The site on this target, an LppP/LprE family lipoprotein from Corynebacterium, poses a problem of mixed chemistry. Hydrophobic side chains lie among charged groups and exposed backbone, across helix and loop, so a binder has to cover the greasy parts while compensating the polar groups it takes out of water.

Target sequence: MAGTVDATAEAADVCMTNADDPAIVEGNAALNRDHSTAHGDWTYTGDSNFNHCSDLTYAVATQGGQGNGAPLTVLMLFHQGQYVGIDSNHPQHAERVTANPDGSITVVYRDVEAQNIAGAPNADAHEYTSEVTYFWDGEKVDHHGRIPNLSYPEF

The starting design, an 87-residue minibinder: GPSILARMSPEEKARLKELLESPDNAEEAYQFMKDWAQRAINDTENVSAAERAAAQRQLNFVKLFEERLNDEVFESMREIVVAKLDQ

Predicted starting complex, target first:
Amino acid sequence: MAGTVDATAEAADVCMTNADDPAIVEGNAALNRDHSTAHGDWTYTGDSNFNHCSDLTYAVATQGGQGNGAPLTVLMLFHQGQYVGIDSNHPQHAERVTANPDGSITVVYRDVEAQNIAGAPNADAHEYTSEVTYFWDGEKVDHHGRIPNLSYPEF
Amino acid sequence: GPSILARMSPEEKARLKELLESPDNAEEAYQFMKDWAQRAINDTENVSAAERAAAQRQLNFVKLFEERLNDEVFESMREIVVAKLDQ
């Protein structure tokens, strides 16, 4: 009885969402090795649906922006608990991240390029967004929708 | 906020859409947009101060965008512009 309950509880624990999982700390270290910028390191915010079982989970990190400005964001992406990369290596501001019931992840980004092509002033910046949905295609992370801000330098 | 692209005539919109159909026309599409924005900036009789400022922001951006031209960047710009021209 105890052994069966313990094994069942341990299995459920690894498949349950855990935004404090040590694998996120390991992912953040890899993020900073691969994508650190002149502005410093990326810092995990605590926003995550991480677990060890799902084909795709995320953890949000930010850089800069504690004062008057919105911080730059990046999503660490994991497959079955293993870090597999990031959403975009161009400067982005993710306004909203939603984990969907089908296991995909929808991000609403500020679309600075669309704002500028329209000639819109910064007071209207909130009107310019691009929605991208990331999913595991069976072999890798892929996406639907237009990832914005590609004219800005990679990091 | 206003999209300065709404001021393009139907003929200008059609020409820009045609240029944007292929990355082979990218240089000409960028030049078309720069020339158009500059004309709007200079037209103090028919274009409001707010619209001329919008045209200046667009001109500045097109120049930066052109500096990073590749097929992926071109396709992103095409999607943005066509969506705005259809509004």

The structures and binding effects described here may be plausible, but all are computed rather than measured. Each candidate is made from the running best and compared with it. Residues numbered above 100 belong to the target, and the others mentioned belong to the binder.

## Candidate 1: R57E

The first change is R57E, in helix 3 of the binder, and its predicted effect is negative. R57 hydrogen-bonds to the backbone of target G119 and lies along G119, A120 and P121. Glutamate is shorter and cannot donate that bond, which may be why the variant has no reliable modelled placement.

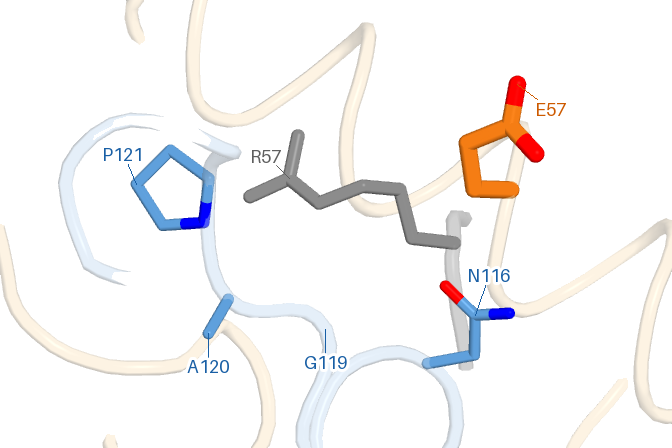
R57E beside target N116, G119, A120 and P121, with the old side chain gray, the new one orange and target residues blue. Throughout, dashed lines are the polar contacts of just the one model drawn; the text follows the consensus of the predictions, so the two can differ.

## Candidate 2: E72V

In helix 4, E72V also has a negative predicted effect. E72 rests against target L150, seemingly a good partner for valine, yet the binding geometry becomes uncertain. Valine's shorter reach or weaker preference for helices could be responsible.

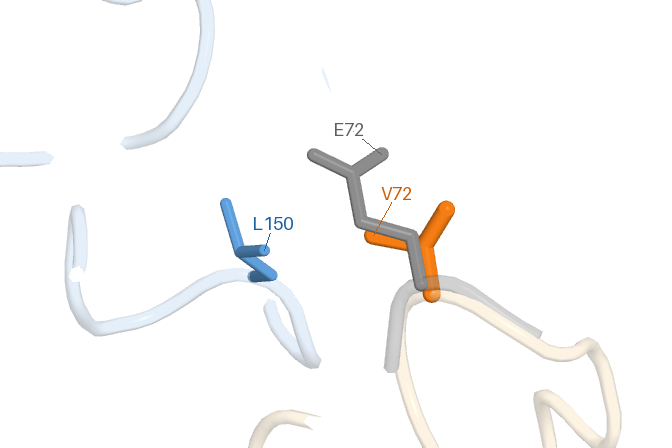
E72V laid onto the earlier design's pose, beside target L150.

## Candidate 3: R57F

Back in helix 3, the prediction for R57F is negative. A ring might cover target P121, but it cannot replace arginine's hydrogen bond to G119, and no convincing complex emerges. Together with R57E, this suggests that the target loop prefers a long hydrogen-bond donor.

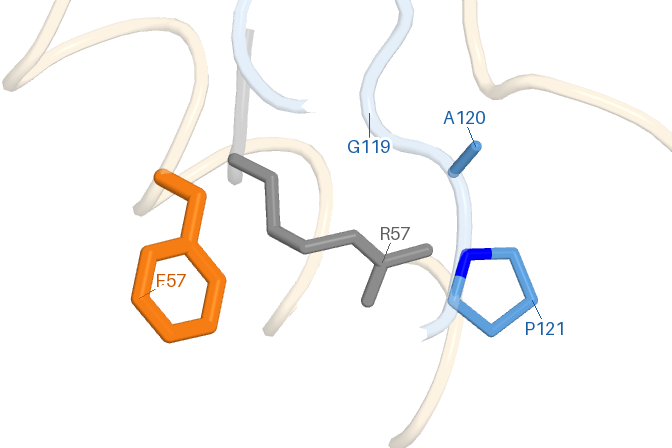
R57F with target G119, A120 and P121.

## Candidate 4: R68E

R68E reverses a charge farther along helix 3, with a negative predicted effect. R68 donates a hydrogen bond to the backbone of target S151 and touches S151 and P153. The variant cannot be placed with confidence, so repulsion from nearby target E154 is only a possible explanation.

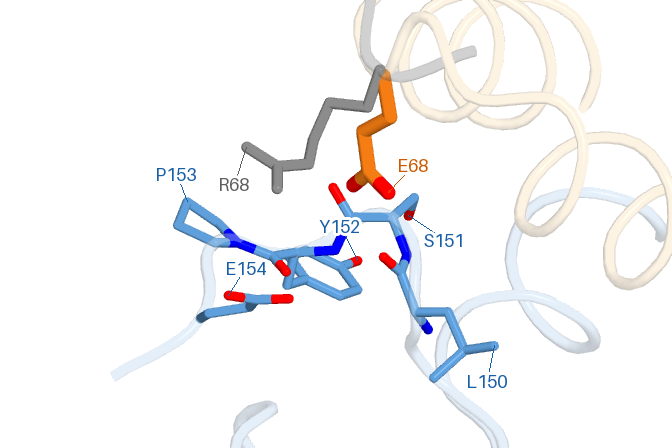
R68E superimposed on the earlier pose, alongside target L150 through E154.

## Candidate 5: R68F

The predicted effect of R68F is likewise negative. Phenylalanine offers surface for target P153 but gives up arginine's charge and flexibility, either of which may matter here. The docking is again uncertain, and the starting design remains the running best.

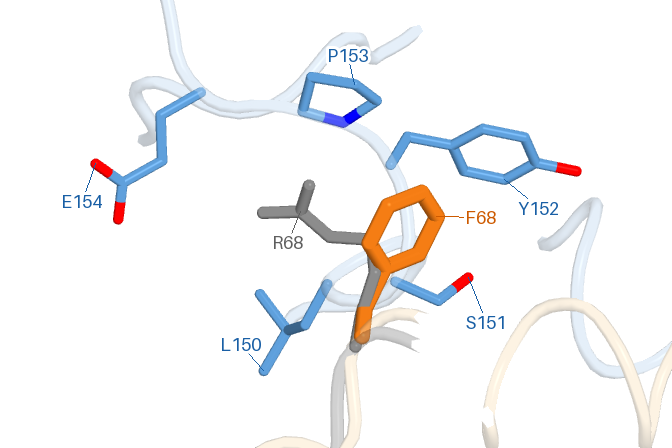
R68F overlaid on the earlier pose, with target L150 through E154.

## Candidate 6: Q58F

For Q58F, in helix 3, the predicted effect is strongly positive. Glutamine's hydrogen bond to the backbone of target I117 gives way to a ring packed against that residue, and burying the isoleucine probably repays the lost bond.

Elsewhere, binder I4 gains packing against target A118, and binder F61 and L64 against Y152, while binder G1 loses its backbone hydrogen bond to D124. These shifts may contribute too. Q58F is carried forward.

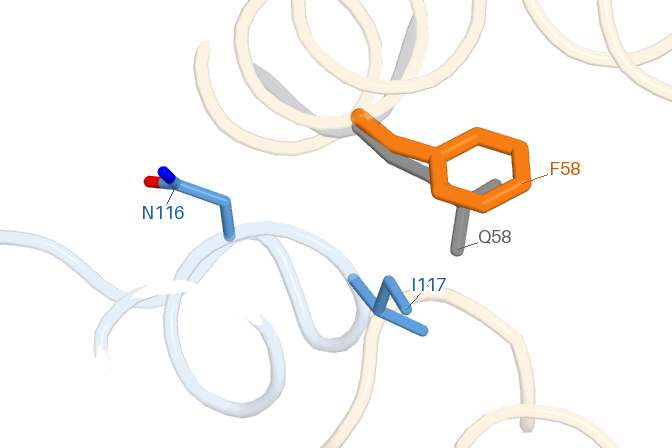
Q58F next to target N116 and I117.

## Candidate 7: F58W

F58W enlarges the new ring, and the predicted effect is strongly negative. Where phenylalanine sits against target I117, tryptophan leaves the binder without a dependable pose. The indole may simply be too bulky for the space.

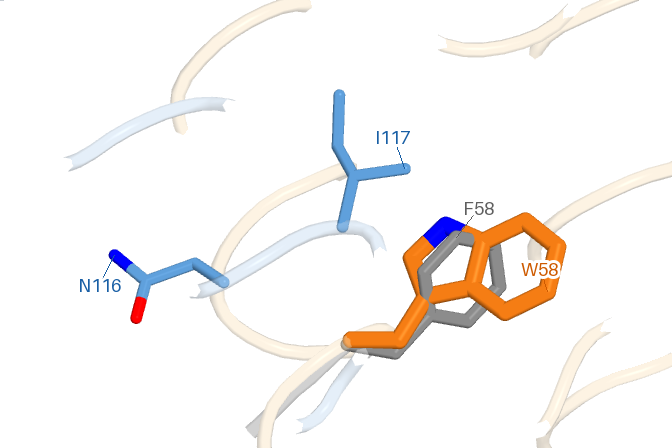
F58W with target N116 and I117.

## Candidate 8: S76E

S76E, in helix 4, has a large negative predicted effect. In the running best, the small serine hydrogen-bonds to target E113. Glutamate would bring extra bulk and a like charge to that carboxylate, a reasonable explanation, although there is no trustworthy model of the complex to check it against.

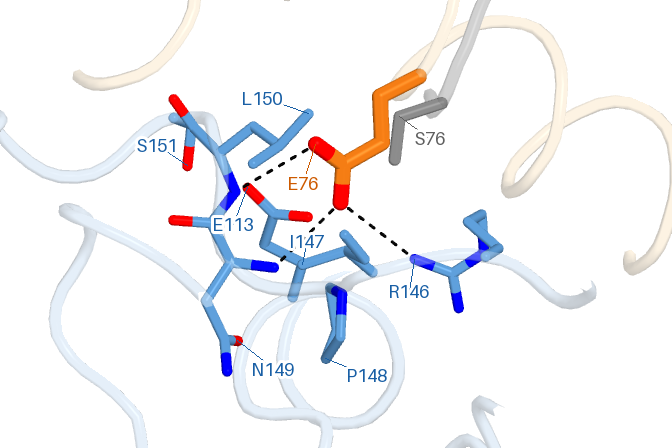
S76E among target E113 and R146 through S151.

## Candidate 9: K84A

Trimming a helix 4 side chain with K84A is predicted to be neutral. Lysine only grazes target A114, I117, A118 and Y128, and alanine makes no lasting contact. The hydrogen bond from binder S76 to E113 also disappears, suggesting that S76E suffers more from the glutamate than from losing that bond. K84 is retained.

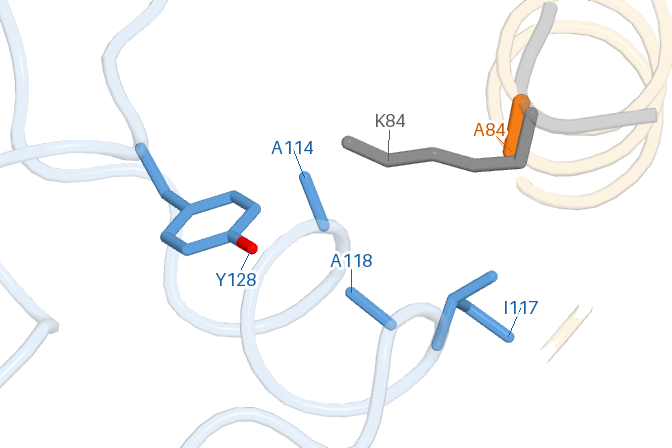
K84A near target A114, I117, A118 and Y128.

## Candidate 10: L64D

With L64D, in helix 3, the predicted effect is negative. Leucine leans on the ring of target Y152, whereas aspartate finds no stable partner. Binder F61 also loses its contact with Y152, and F65 its contact with I117, so a short, charged residue here seems to loosen the surrounding hydrophobic packing.

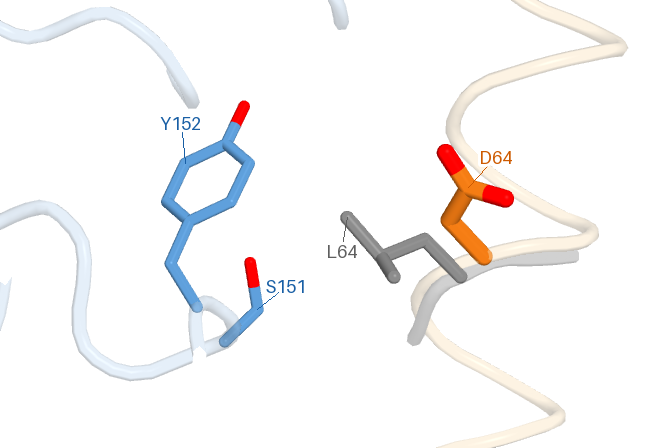
L64D beside target S151 and Y152.

## Candidate 11: F61Q

F61Q replaces a helix 3 ring with an amide, for a large positive predicted effect. Phenylalanine packs against target E113, N116, I117 and Y152. Glutamine keeps the packing with the first three and adds hydrogen bonds to N116, S151 and Y152, linking the target's helix to its neighbouring loop. It probably satisfies polar groups that the ring could only cover.

A backbone-to-backbone hydrogen bond also forms between binder F58 and target N116. The gain comes despite the loss of R68's bond to the S151 backbone, S76's bond to E113 and V73's packing against S151. The running best now carries Q58F and F61Q.

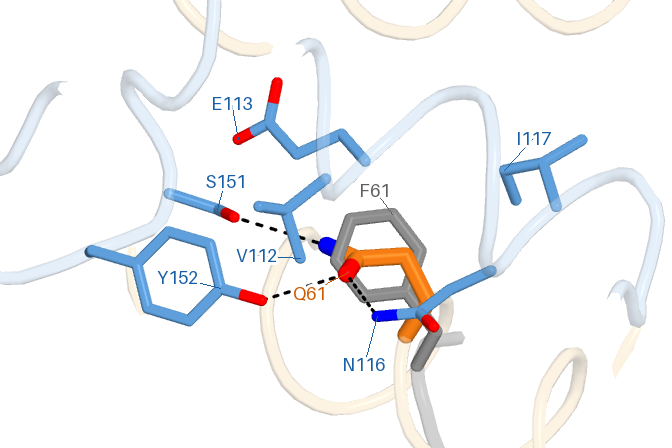
F61Q amid target V112, E113, N116, I117, S151 and Y152.

## Candidate 12: F58M

F58M leaves predicted binding essentially unchanged. Methionine preserves both the packing against target I117 and the backbone bond to N116. The position therefore appears to need a hydrophobic side chain of suitable size, whether aromatic or not. F58 stays.

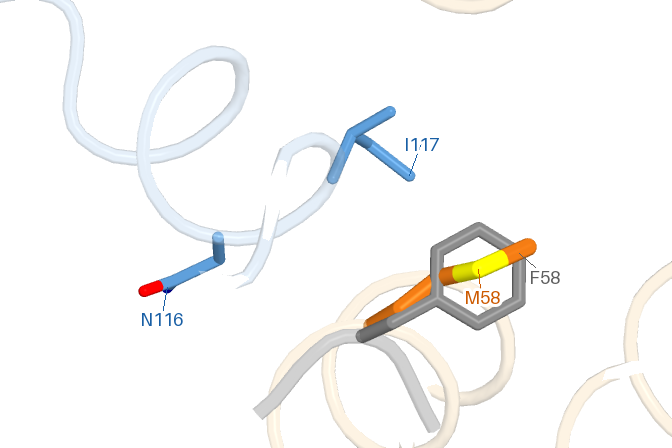
F58M alongside target N116 and I117.

## Candidate 13: A54E

Earlier in helix 3, A54E has a neutral predicted effect. Alanine and glutamate both rest on target G119, and the added carboxylate gains no partner, perhaps because it remains in solvent. The change is not kept.

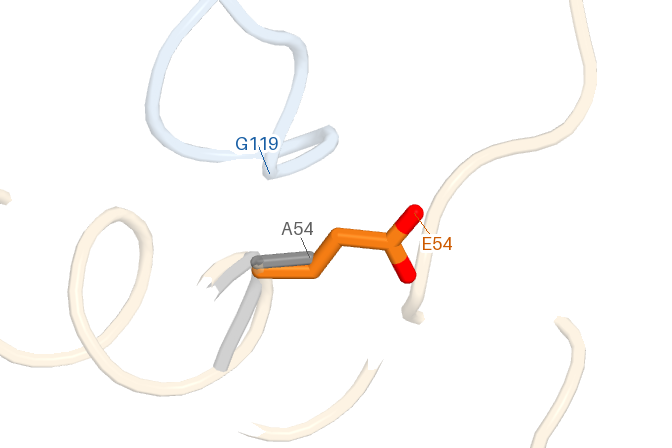
A54E next to target G119.

## Candidate 14: F65Y

Adding a hydroxyl in helix 3 with F65Y makes no appreciable predicted difference. Tyrosine retains the ring's contacts with target E113, I117 and S151 and adds a hydrogen bond to E113. That bond may only repay the cost of stripping water from the two groups. F65 remains.

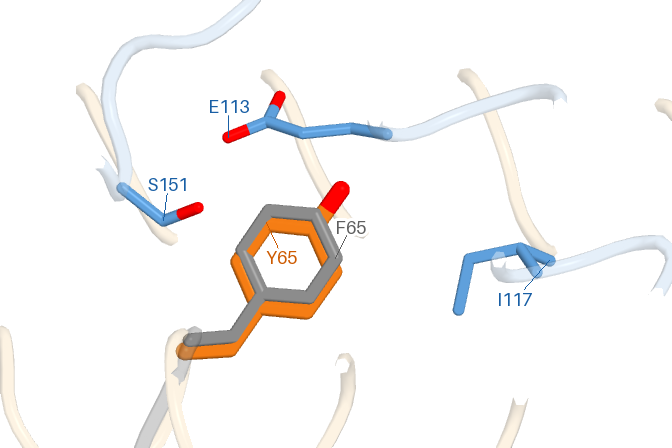
F65Y with target E113, I117 and S151.

## Candidate 15: Q61L

The predicted effect of Q61L is strongly negative. Leucine still fits against target E113, N116 and I117, but the hydrogen bonds to N116, S151 and Y152 are gone. Renewed contact between binder V73 and S151 does not compensate. Since leucine is close to glutamine in size, the amide's chemistry looks more important than its volume.

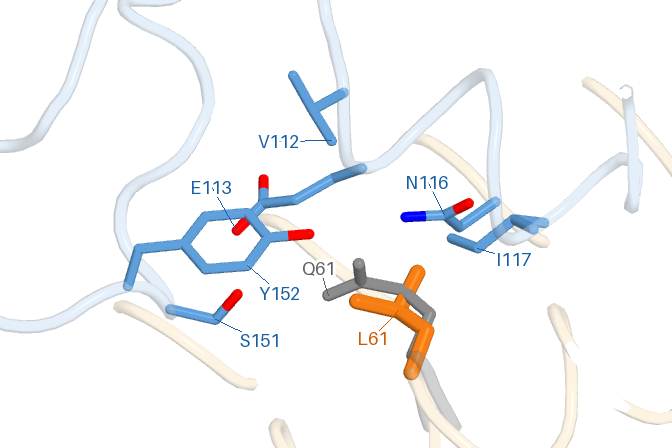
Q61L among target V112, E113, N116, I117, S151 and Y152.

## Candidate 16: R68K

R68K comes out neutral in the prediction. In the running best, arginine packs against target S151 and P153 without its earlier hydrogen bond, and lysine keeps only the S151 contact. Set beside R68E and R68F, this points to a flexible, positive side chain, though those were tried on the starting design. R68 is kept.

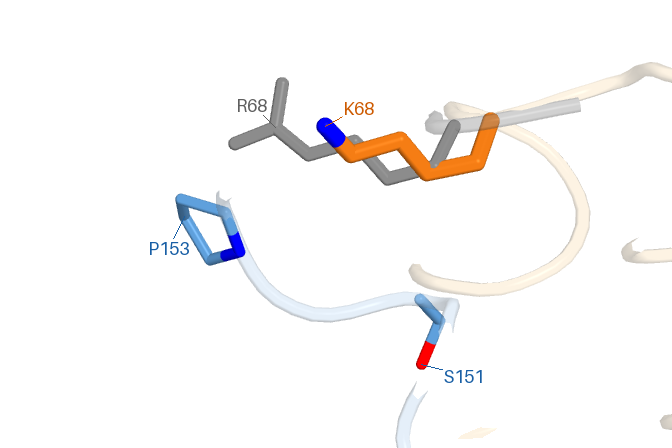
R68K beside target S151 and P153.

## Candidate 17: V62R

For V62R, in helix 3, the predicted effect is large and negative. Valine merely brushes target I117 and arginine holds no consistent contact, so direct interactions explain little.

Elsewhere, binder I4 loses its packing against A118, F58 its backbone bond to N116, and Q61 its packing against E113. Meanwhile R68 bonds to the S151 backbone, V73 meets S151 and S76 bonds to R146. The long, charged side chain may disturb the binder's own packing and shift how it sits.

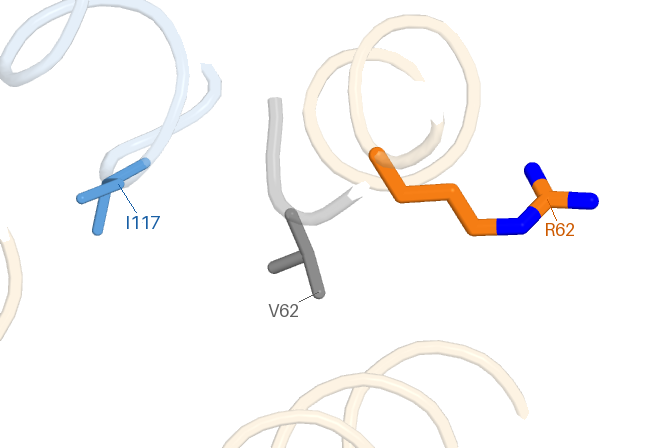
V62R near target I117.

## Candidate 18: Q61I

Q61I has a negative predicted effect. Isoleucine packs against target E113, N116, I117 and Y152, and binder L64 gains contact with S151. Like leucine, however, it cannot make glutamine's hydrogen bonds, and the extra packing apparently does not replace them.

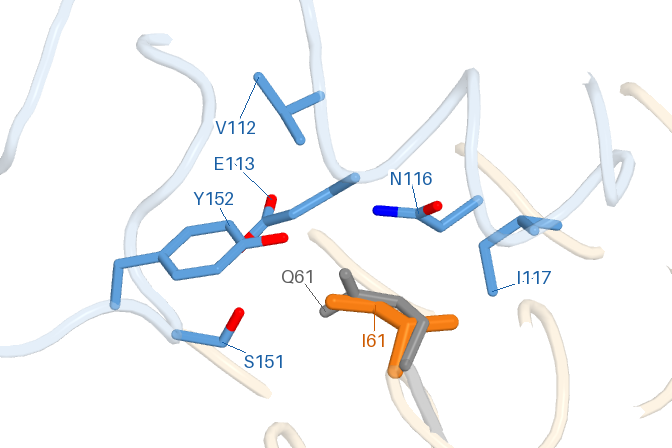
Q61I with target V112, E113, N116, I117, S151 and Y152.

## What this target wants

The best design overall is candidate 11, carrying Q58F and F61Q. Its predicted binding is far better than that of the start, and its interface is modelled with confidence.

Final sequence: GPSILARMSPEEKARLKELLESPDNAEEAYQFMKDWAQRAINDTENVSAAERAAAQRFLNQVKLFEERLNDEVFESMREIVVAKLDQ

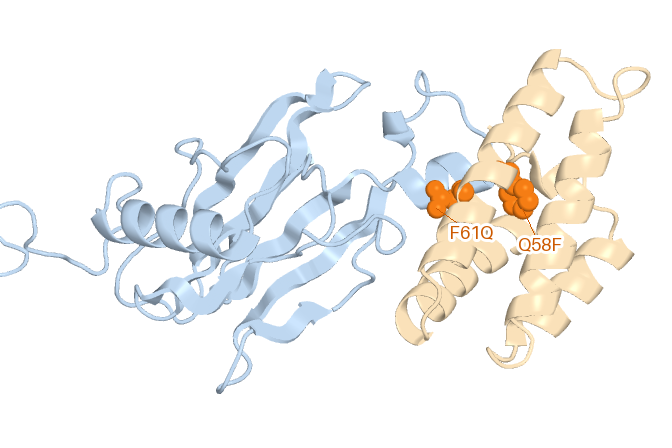
The final complex, with the target pale blue, the binder pale orange and the side chains changed by Q58F and F61Q as orange spheres.

The predictions favor hydrophobic cover for target I117 beside a well-placed polar side chain. On binder helix 3, that means phenylalanine or methionine at 58 and glutamine at 61, hydrogen-bonding to target N116, S151 and Y152. Around them, the models favor arginine at 57 for the G119 and A120 backbone, leucine at 64 against Y152, phenylalanine or tyrosine at 65, and arginine or lysine at 68.

Helix 4 completes the modelled interface, with E72 and V73 against target L150, E79 in a salt bridge with R146, and I80 and V81 against I117. Near the binder's N-terminus, S3 and I4 meet target A118. Of these positions only 72 is varied, so the others are supported by their contacts alone.

The predictions tolerate glutamate at 54 and alanine at 84. They disfavor tryptophan at 58, hydrophobic residues at 61, glutamate or phenylalanine at 57 or 68, valine at 72, and the charges introduced by V62R, L64D and S76E.